The binder covers a surface made of β-strands and their connecting loops, where aromatic and aliphatic side chains lie among polar and charged ones. This surface belongs to a replication protein A OB domain-containing protein from aphids of the tribe Macrosiphini, and the binder is a helical minibinder of 94 residues. All structures and effects on binding described here are computed, not measured.

Target sequence: MEFEFIKLKNLADVNKDQTIDIIGIIKHIGKVQTSTTAKGAILKRKEIVIIDDTKSKISLILWDTPQIDNFEGTVNDSIILKNVQVFDYYGVKNLGHPSITLINSNIEEAKRLTQ

Starting binder sequence: MTLEERADEVLQLISELSAEEKYDDEGKEELIEALKEFIEEREKAVEEGDEEKIEEFKKFAALLLQLYKKKFKDSPFGPEIKKEFEELLKKAVE

Predicted starting complex, target first:
């Protein structure tokens, strides 16, 4: 698996709706927020706040994934997002819909961030 | 209703309508009405000078847009509401 990480401070240079790879440290894990539609279907989301080595922060929003109920990370774990979408609407930036999420990966860059 | 509860109603309708196989006017009317109620809470916060609620509105508006863009990409509701939905939420950055 290959990565081309983009630093969080440089997200202004990323085109809207583009996918990127990012690596950082988990700073906050939000509670599960749930909604039940009129037809009884359940919509869930969770916010994960990530900081990288540029000291910039961003929120990842997870929607309706199995990881929401059993998120394997804890605060200060490293996190890698593969092909995550960048949402920048009207000055509010967040990340969503990663293809792969890795917690505490063994790659050298992740090990360096957790030292 | 709180701002969060208003946003939640819009999120619920986005999720529900995006799963429909066919467009209908009643579904569109429900979604747009819920969105207008959500935006009205911002207008109240501005009149009251409630800056914390205005910032909270921006956060929820970003969530609504993220879900809308994903769920309505291939939905029969997408083309019918695109202009209204996006124009109504442009106030999220004011």
């Amino acid at each position: 698996m290959e990565f081309e990480f983009i630093k969080l401070k440089n997200l202004a240079d990323v085109n809207k709706d583009q996918t990127i790879d990012i690596i950082g440290i988990i700073k906050h894990i939000g509670k599960v927020q749930t909604s039940t539609t009129a037809k009884g279907a359940i919509l869930k989301r969770k916010e994960i706040v990530i900081i990288d080595d540029t000291k910039s922060k961003i929120s990842l929003i997870l929607w309706d994934t199995p990881q929401i109920d059993n998120f394997e990370g804890t605060v200060n774990d490293s996190i890698i997002l593969k092909n995550v979408q960048v949402f920048d609407y009207y000055g509010v930036k967040n990340l969503g819909h990663p293809s792969i999420t890795l917690i505490n990966s063994n790659i050298e860059e992740a090990k360096r961030l957790t030292q | 209703m709180t701002l969060e509860e208003r946003a939640d109603e819009v999120l619920q309708l986005i999720s529900e309508l995006s799963a429909e196989e066919k467009y209908d006017d009643e579904g569109k009317e429900e979604l747009i009405e819920a969105l207008k109620e959500f935006i009205e809470e911002r207008e109240k916060a501005v009149e009251e000078g409630d800056e914390e609620k205005i910032e909270e509105f921006k956060k929820f508006a970003a969530l609504l847009l993220q879900l809308y863009k994903k769920k309505f990409k291939d939905s029969p509701f997408g083309p019918e509401i695109k202009k209204e939905f996006e124009e109504l939420l442009k106030k999220a950055v004011e």

In the starting model, binder helix 1 runs along target S35 to K39 and reaches L43 and W63. Helix 3 spans target W63, F87, Y89 and their neighbours, and helix 4 meets target Y90. Each candidate carries substitutions in the binder and is compared with the template, the best design so far.

The first candidate combines Q12T and E16Q in helix 1 with L67M in helix 3, and predicted affinity falls. In the template, Q12 lies along target S35 to T37, E16 meets target T37 and K39, and L67 rests on target L43 and W63. The candidate cannot be placed reliably. Removing a negative charge beside the lysine may contribute, but the three effects cannot be separated.

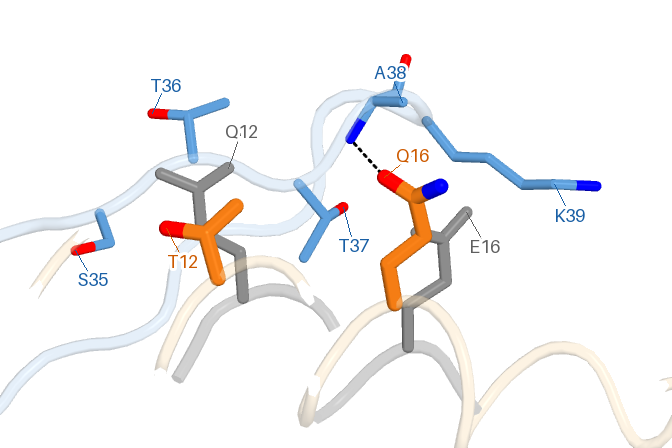
Q12T and E16Q beside target S35 to K39, with old side chains in gray, new ones in orange and target residues in blue. The close-ups each come from a single predicted structure, whose polar contacts are dashed; some don't hold up in repeat predictions, and the text doesn't count them.

L11H, in helix 1, is predicted to impair binding. The leucine sits against target W63, whereas the histidine variant has no dependable binding mode. A polar imidazole is probably a poor replacement for an aliphatic group on this tryptophan.

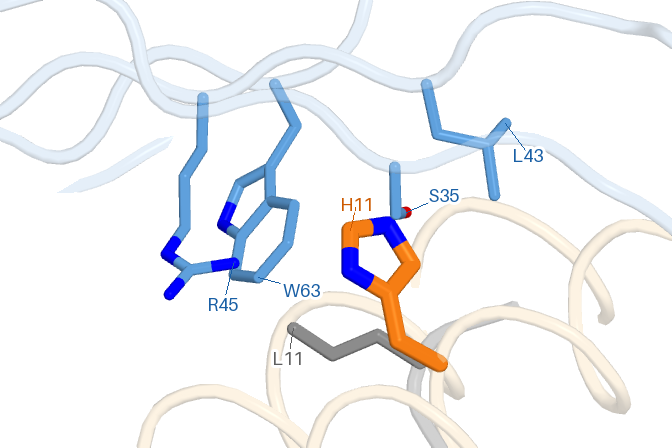
L11H with target S35, L43, R45 and W63.

With D8I, also in helix 1, the candidate comes out behind in the prediction. D8 forms a hydrogen bond with target S35, which an isoleucine side chain cannot do. The new complex is too uncertain to interpret, but losing that polar partner is a plausible cause.

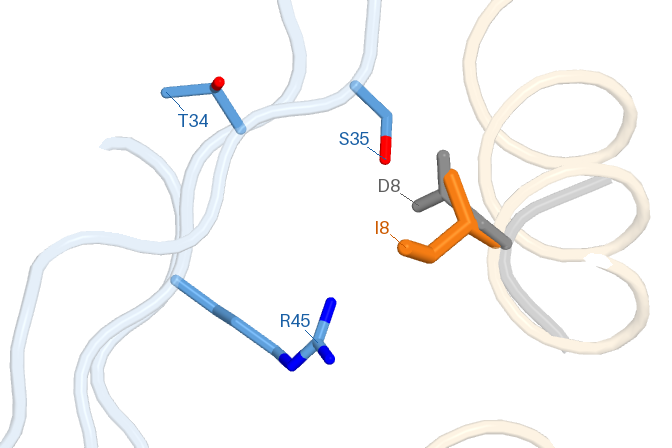
D8I, overlaid on the earlier design's pose, near target T34, S35 and R45.

D8L together with A62L in helix 3 is predicted to be harmful. Position 8 again loses the group that bonds to target S35, and a larger side chain replaces the methyl lying against target V92. Either could be responsible, and the model offers no trustworthy arrangement to decide between them.

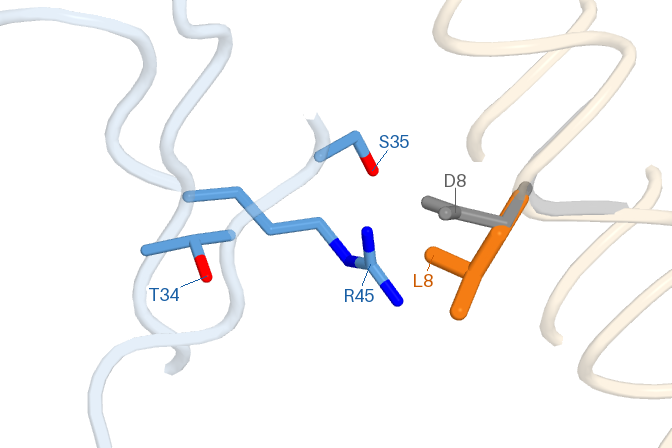
D8L, overlaid on the earlier design's pose, near target T34, S35 and R45.

When helix 3 takes F60Y, A62Q and Q66S, the modelled interface deteriorates. F60 only grazes target R45 and A62 touches target V92, while Q66 hydrogen-bonds to target W63 and N94 and lies against F87. Serine is probably too short to span those partners, although the candidate's placement is uncertain and no substitution is tested alone.

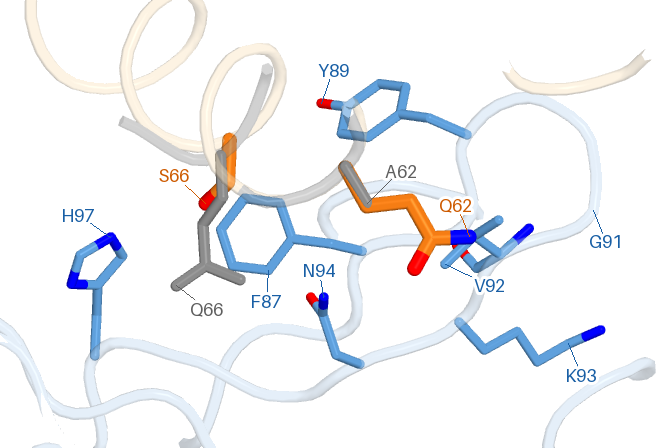
Q66S and A62Q, overlaid on the earlier design's pose, with target residues including F87, V92 and N94.

The pair D8N and F60L leaves predicted affinity about the same. N8 gives up the hydrogen bond and only brushes target S35 and R45, and L60 makes no lasting contact. Elsewhere, binder E20 settles against target K39 and binder K69 forms a salt bridge with target D17. The bond to S35 thus seems dispensable here, perhaps because position 8 stays polar or because the gains offset it. The starting design remains the template.

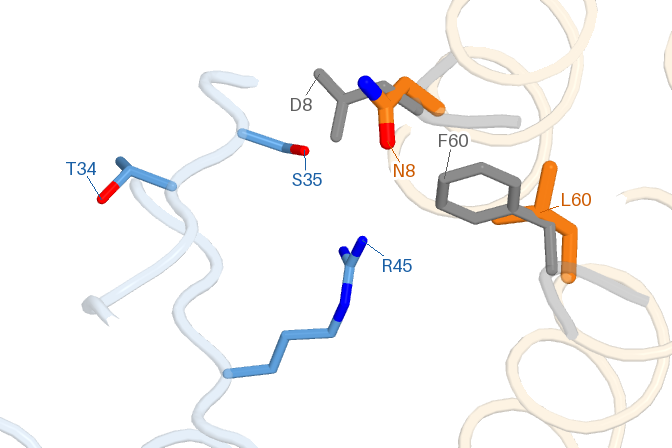
D8N and F60L, with target T34, S35 and R45.

Q12A, in helix 1, raises predicted affinity sharply. Alanine touches the same target residues as glutamine, S35, T36 and T37, while its neighbours gain contacts. Binder D8 now lies against S35, and binder E16 adds a hydrogen bond to T37 and a salt bridge with K39. The short side chain probably lets the helix seat more snugly on the strand. This candidate becomes the template.

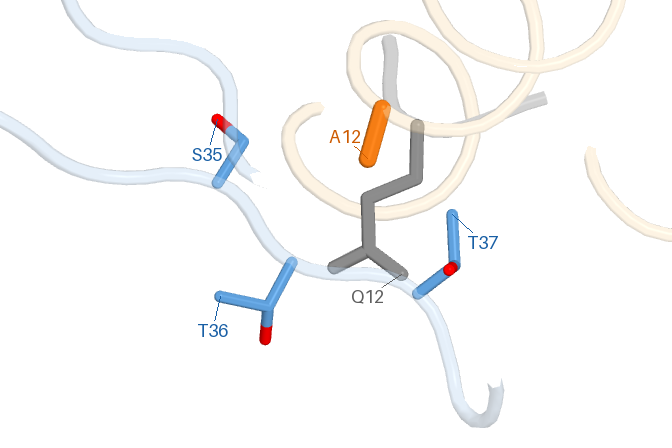
Q12A against target S35, T36 and T37.

With L11D, Q66A and V93A, spread over helices 1, 3 and 4, the candidate comes out far behind in the prediction. The template uses L11 on target W63, Q66 on target W63 and F87, and V93 on target Y90. No reliable complex emerges. Placing a charge beside the tryptophan and shortening two other side chains plausibly strips cover from the aromatic surface, though the share of each is unknown.

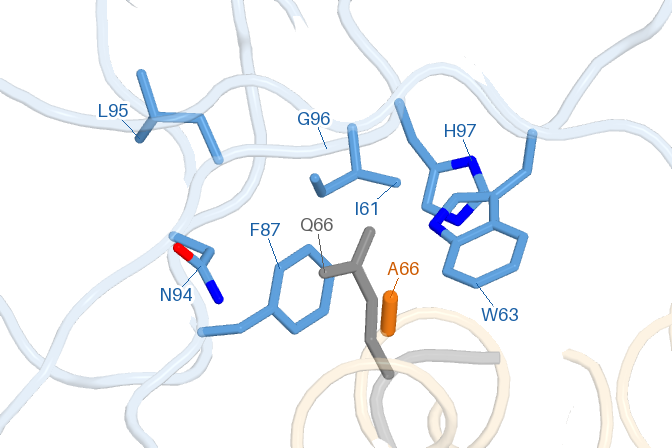
Q66A among target residues including W63, F87, N94 and H97.

K69V and K70L, adjacent in helix 3, are together predicted to improve binding. In the template, K69 sits near the like charge of target K16, whereas V69 rests on target F87. L70 keeps the contact that K70 makes with target H97. Relief of repulsion and a more hydrophobic face toward these rings are likely explanations for the joint gain. Both substitutions join Q12A in the template.

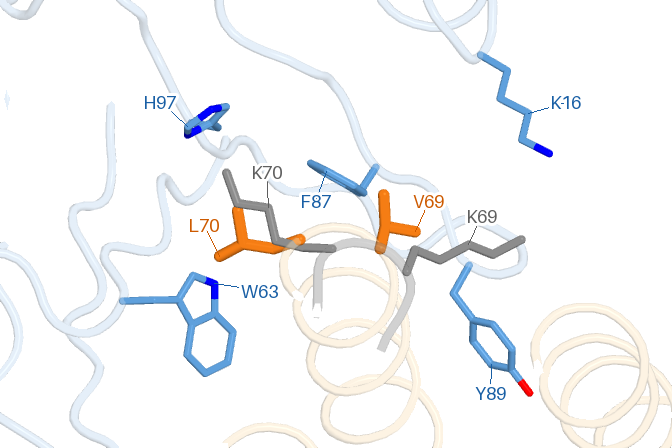
K69V and K70L with target K16, W63, F87, Y89 and H97.

For L88V, in helix 4, predicted affinity falls steeply. Neither side chain touches the target consistently, so the contacts do not explain the result. A shorter, β-branched residue might disturb the helix or its packing within the binder.

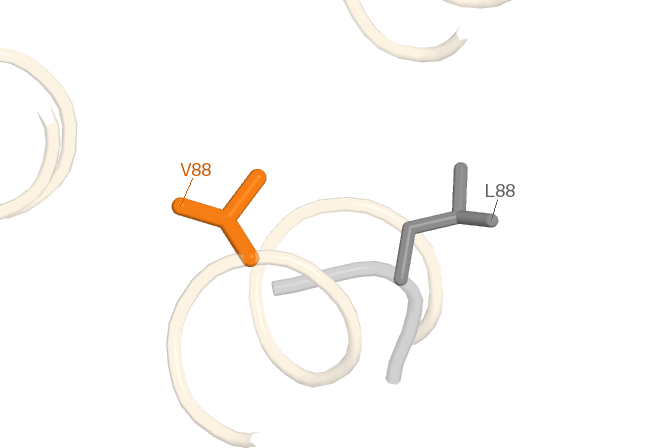
L88V, with the old binder overlaid on the new pose and no target residue close enough to be drawn.

Combining D8E in helix 1 with A92L in helix 4 is predicted to be harmful. E8 keeps the hydrogen bond to target S35 and gains a salt bridge with target R45, but no longer fits closely against the serine. L92 loses the alanine's faint contact with target Y89. The added ion pair is evidently not enough, and the cost cannot be assigned to either position.

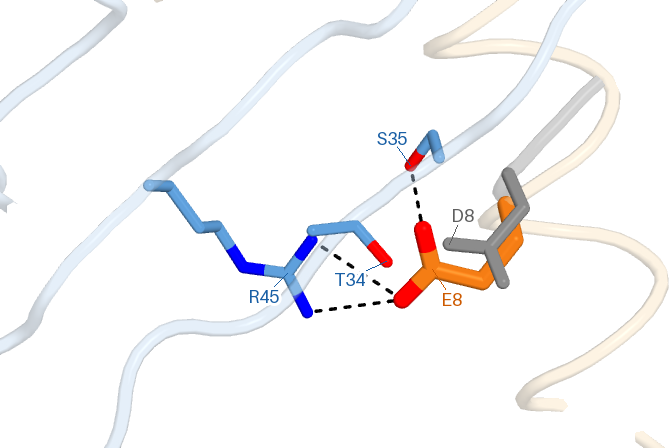
D8E with target T34, S35 and R45.

A62G, in helix 3, makes the modelled interface deteriorate badly. The alanine methyl fits against target V92, while glycine merely skims target N94. The loss probably reflects both the missing nonpolar contact and glycine's weak tendency to form helices.

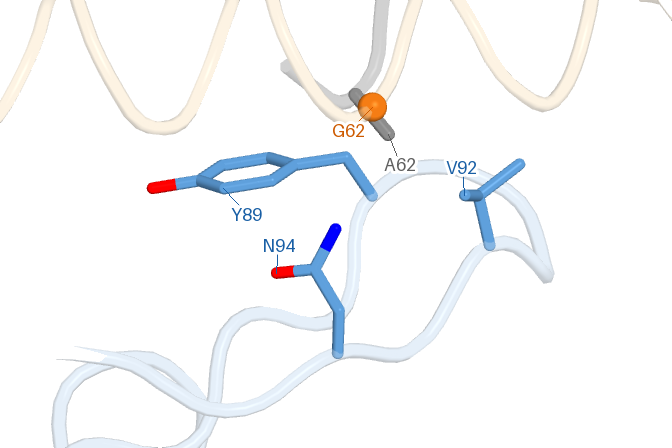
A62G with target Y89, V92 and N94.

At the neighbouring position, A61E is predicted to impair binding. Alanine lies against target Y89, and glutamate meets target Y90 instead. A long, charged side chain appears less suited to this spot than a compact nonpolar one, and it finds no salt bridge to the target in compensation.

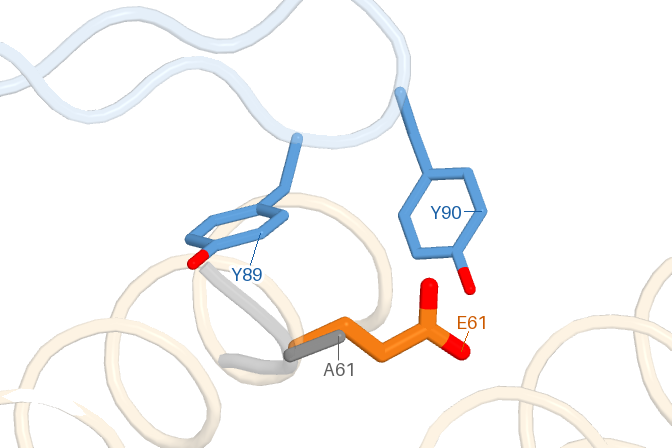
A61E beside target Y89 and Y90.

The candidate with L70A in helix 3 and L89H in helix 4 comes out well behind in the prediction. A70 hardly reaches target H97, which the leucine covers. Binder H89 touches target Y89 and Y90 and hydrogen-bonds to the Y90 backbone, but the bond between the main chain of binder L89 and target Y89 disappears. Binder E16 also loses its salt bridge with target K39. The new contacts apparently do not repay these scattered losses.

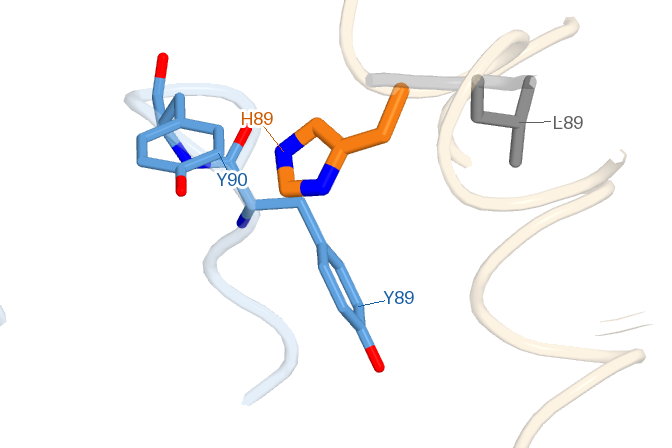
L89H beside target Y89 and Y90.

With S15Y in helix 1, K22R in a loop and K58M in helix 3, predicted affinity rises. Y15 retains the serine's contact with target L43 and extends to target D64, with which it forms a hydrogen bond. M58 keeps the lysine's contact with target V92 and adds target Y89. Position 22 stays clear of the target, and binder A12 loses touch with target T36. The wider reach of tyrosine and methionine is the likely benefit, although neither is isolated. All three are carried into the template.

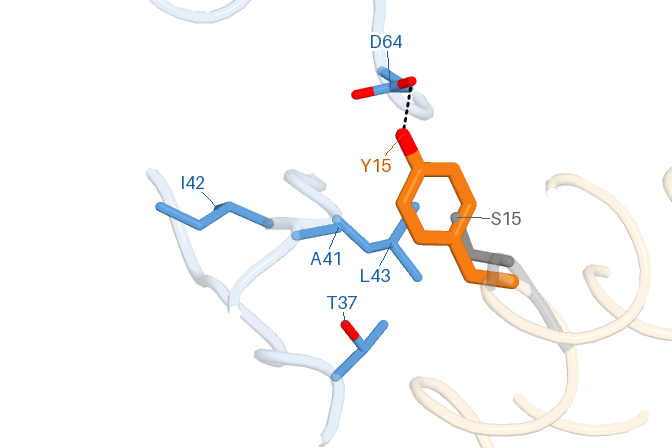
S15Y with target T37, A41, I42, L43 and D64.

E20M in helix 1, A62Y in helix 3 and V93F in helix 4 are jointly predicted to be very harmful. M20 abandons the salt bridge with target K39, and F93 keeps target Y90 but loses Y89. Y62 contacts target Y89, V92 and N94 and hydrogen-bonds to the backbone of F87 and V92, yet binder M58 and A61 lose their hold on this region. Binder E16 and L70 gain contacts with target K39 and W63, respectively. The bulky rings may displace neighbours that already fit well.

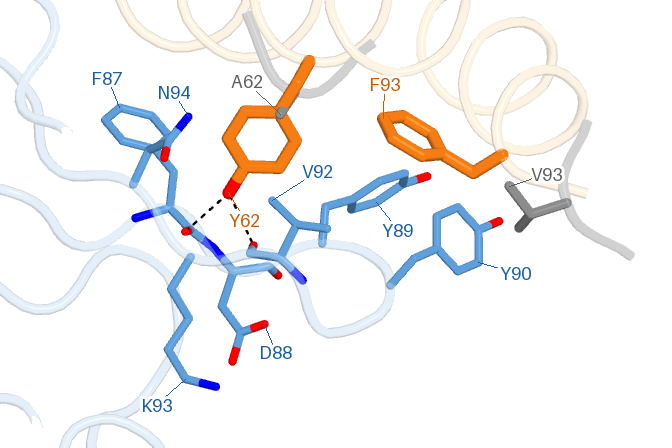
A62Y and V93F with target F87 to Y90 and V92 to N94.

When A12S in helix 1 accompanies F57M and A61V in helix 3, predicted affinity falls a long way. S12 keeps target T37 but loses S35. M57 gives up a marginal contact with target Y89, and V61 leaves that ring and only grazes Y90. Binder M58 and L89 also detach from target Y89. This broad retreat from one tyrosine may explain much of the decline, without identifying the substitution responsible.

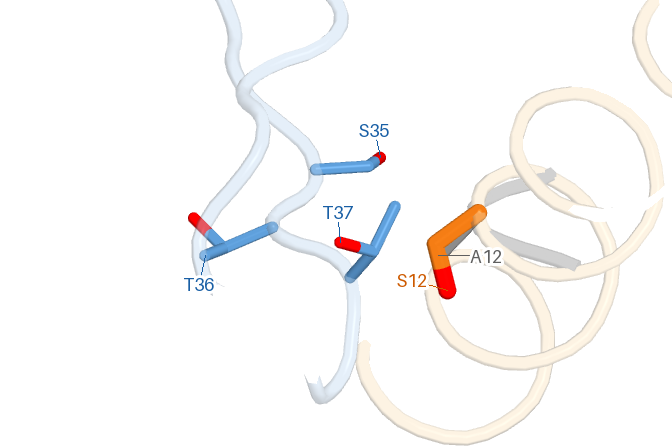
A12S against target S35, T36 and T37.

L63F, L65A and Q66R, all in helix 3, are predicted to impair binding severely. F63 keeps target I61 and W63 but loses R45, and A65 touches target Y90 as well as Y89. R66 retains hydrogen bonds to target N94 and the L95 backbone and still meets F87, but trades I61 and W63 for Y89. Binder L11 also leaves target W63, binder D8 loses its bond to S35, and binder M58 leaves Y89. Binder E4 gains a salt bridge with target R45 and binder E16 touches K39, but these appear insufficient to offset the looser fit around the tryptophan.

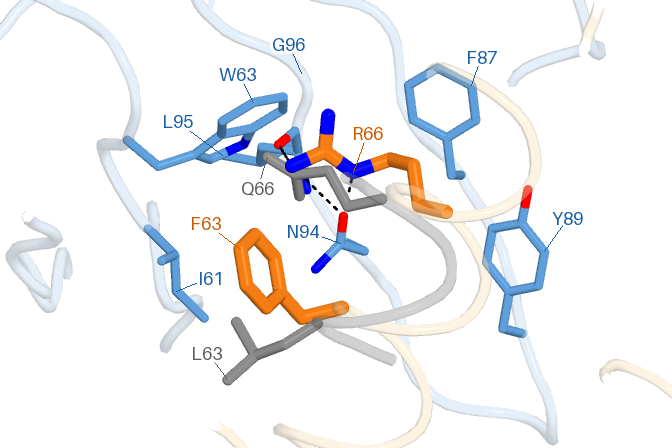
Q66R and L63F with target residues including I61, W63, F87 and N94.

The best design overall carries Q12A, S15Y, K22R, K58M, K69V and K70L. It comes out far ahead of the starting design in the prediction, and its interface is modelled with confidence.

Final binder sequence: MTLEERADEVLALIYELSAEERYDDEGKEELIEALKEFIEEREKAVEEGDEEKIEEFMKFAALLLQLYVLKFKDSPFGPEIKKEFEELLKKAVE

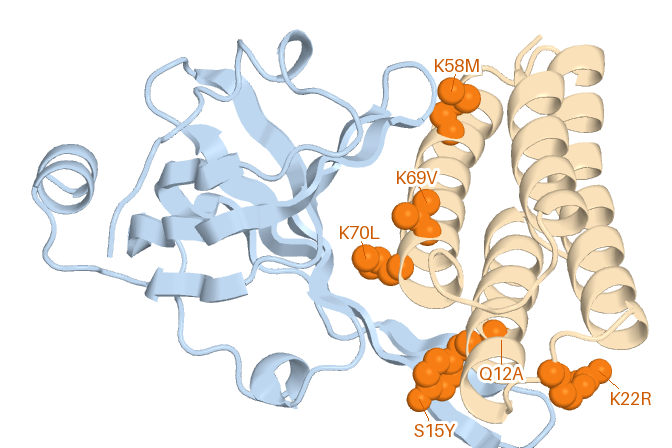
The final complex, with the target in pale blue, the binder in pale orange and the side chains that differ from the start as orange spheres.

The predictions favor nonpolar cover over the target's aromatic residues. Binder L11, L63 and L67 surround target W63, V69 and L70 cover target F87 and H97, and M58, A61, L65, L89 and V93 gather around target Y89. Within this patch, binder Q66 supplies hydrogen bonds to target W63, N94 and the L95 backbone. Every candidate replacing it does worse, though each carries other substitutions too.

Where the helices approach the target closely, the predictions favor alanine, at binder position 12 against target S35 and T37, at 61 against Y89 and at 62 against V92. At the margins they favor polar groups with a nearby partner: binder D8 by target S35 and R45, Y15 reaching across L43 to D64, and E20 by K39.

The substitutions to avoid on these predictions are histidine at binder position 11, isoleucine at 8, glutamate at 61, glycine at 62 and valine at 88, even though that position lies off the interface. Bulk at 62 and lysine at 69, near target K16, also look unfavorable, on evidence from combined substitutions. A new hydrogen bond or salt bridge is not expected to help if it comes at the cost of the fit around target W63 and Y89.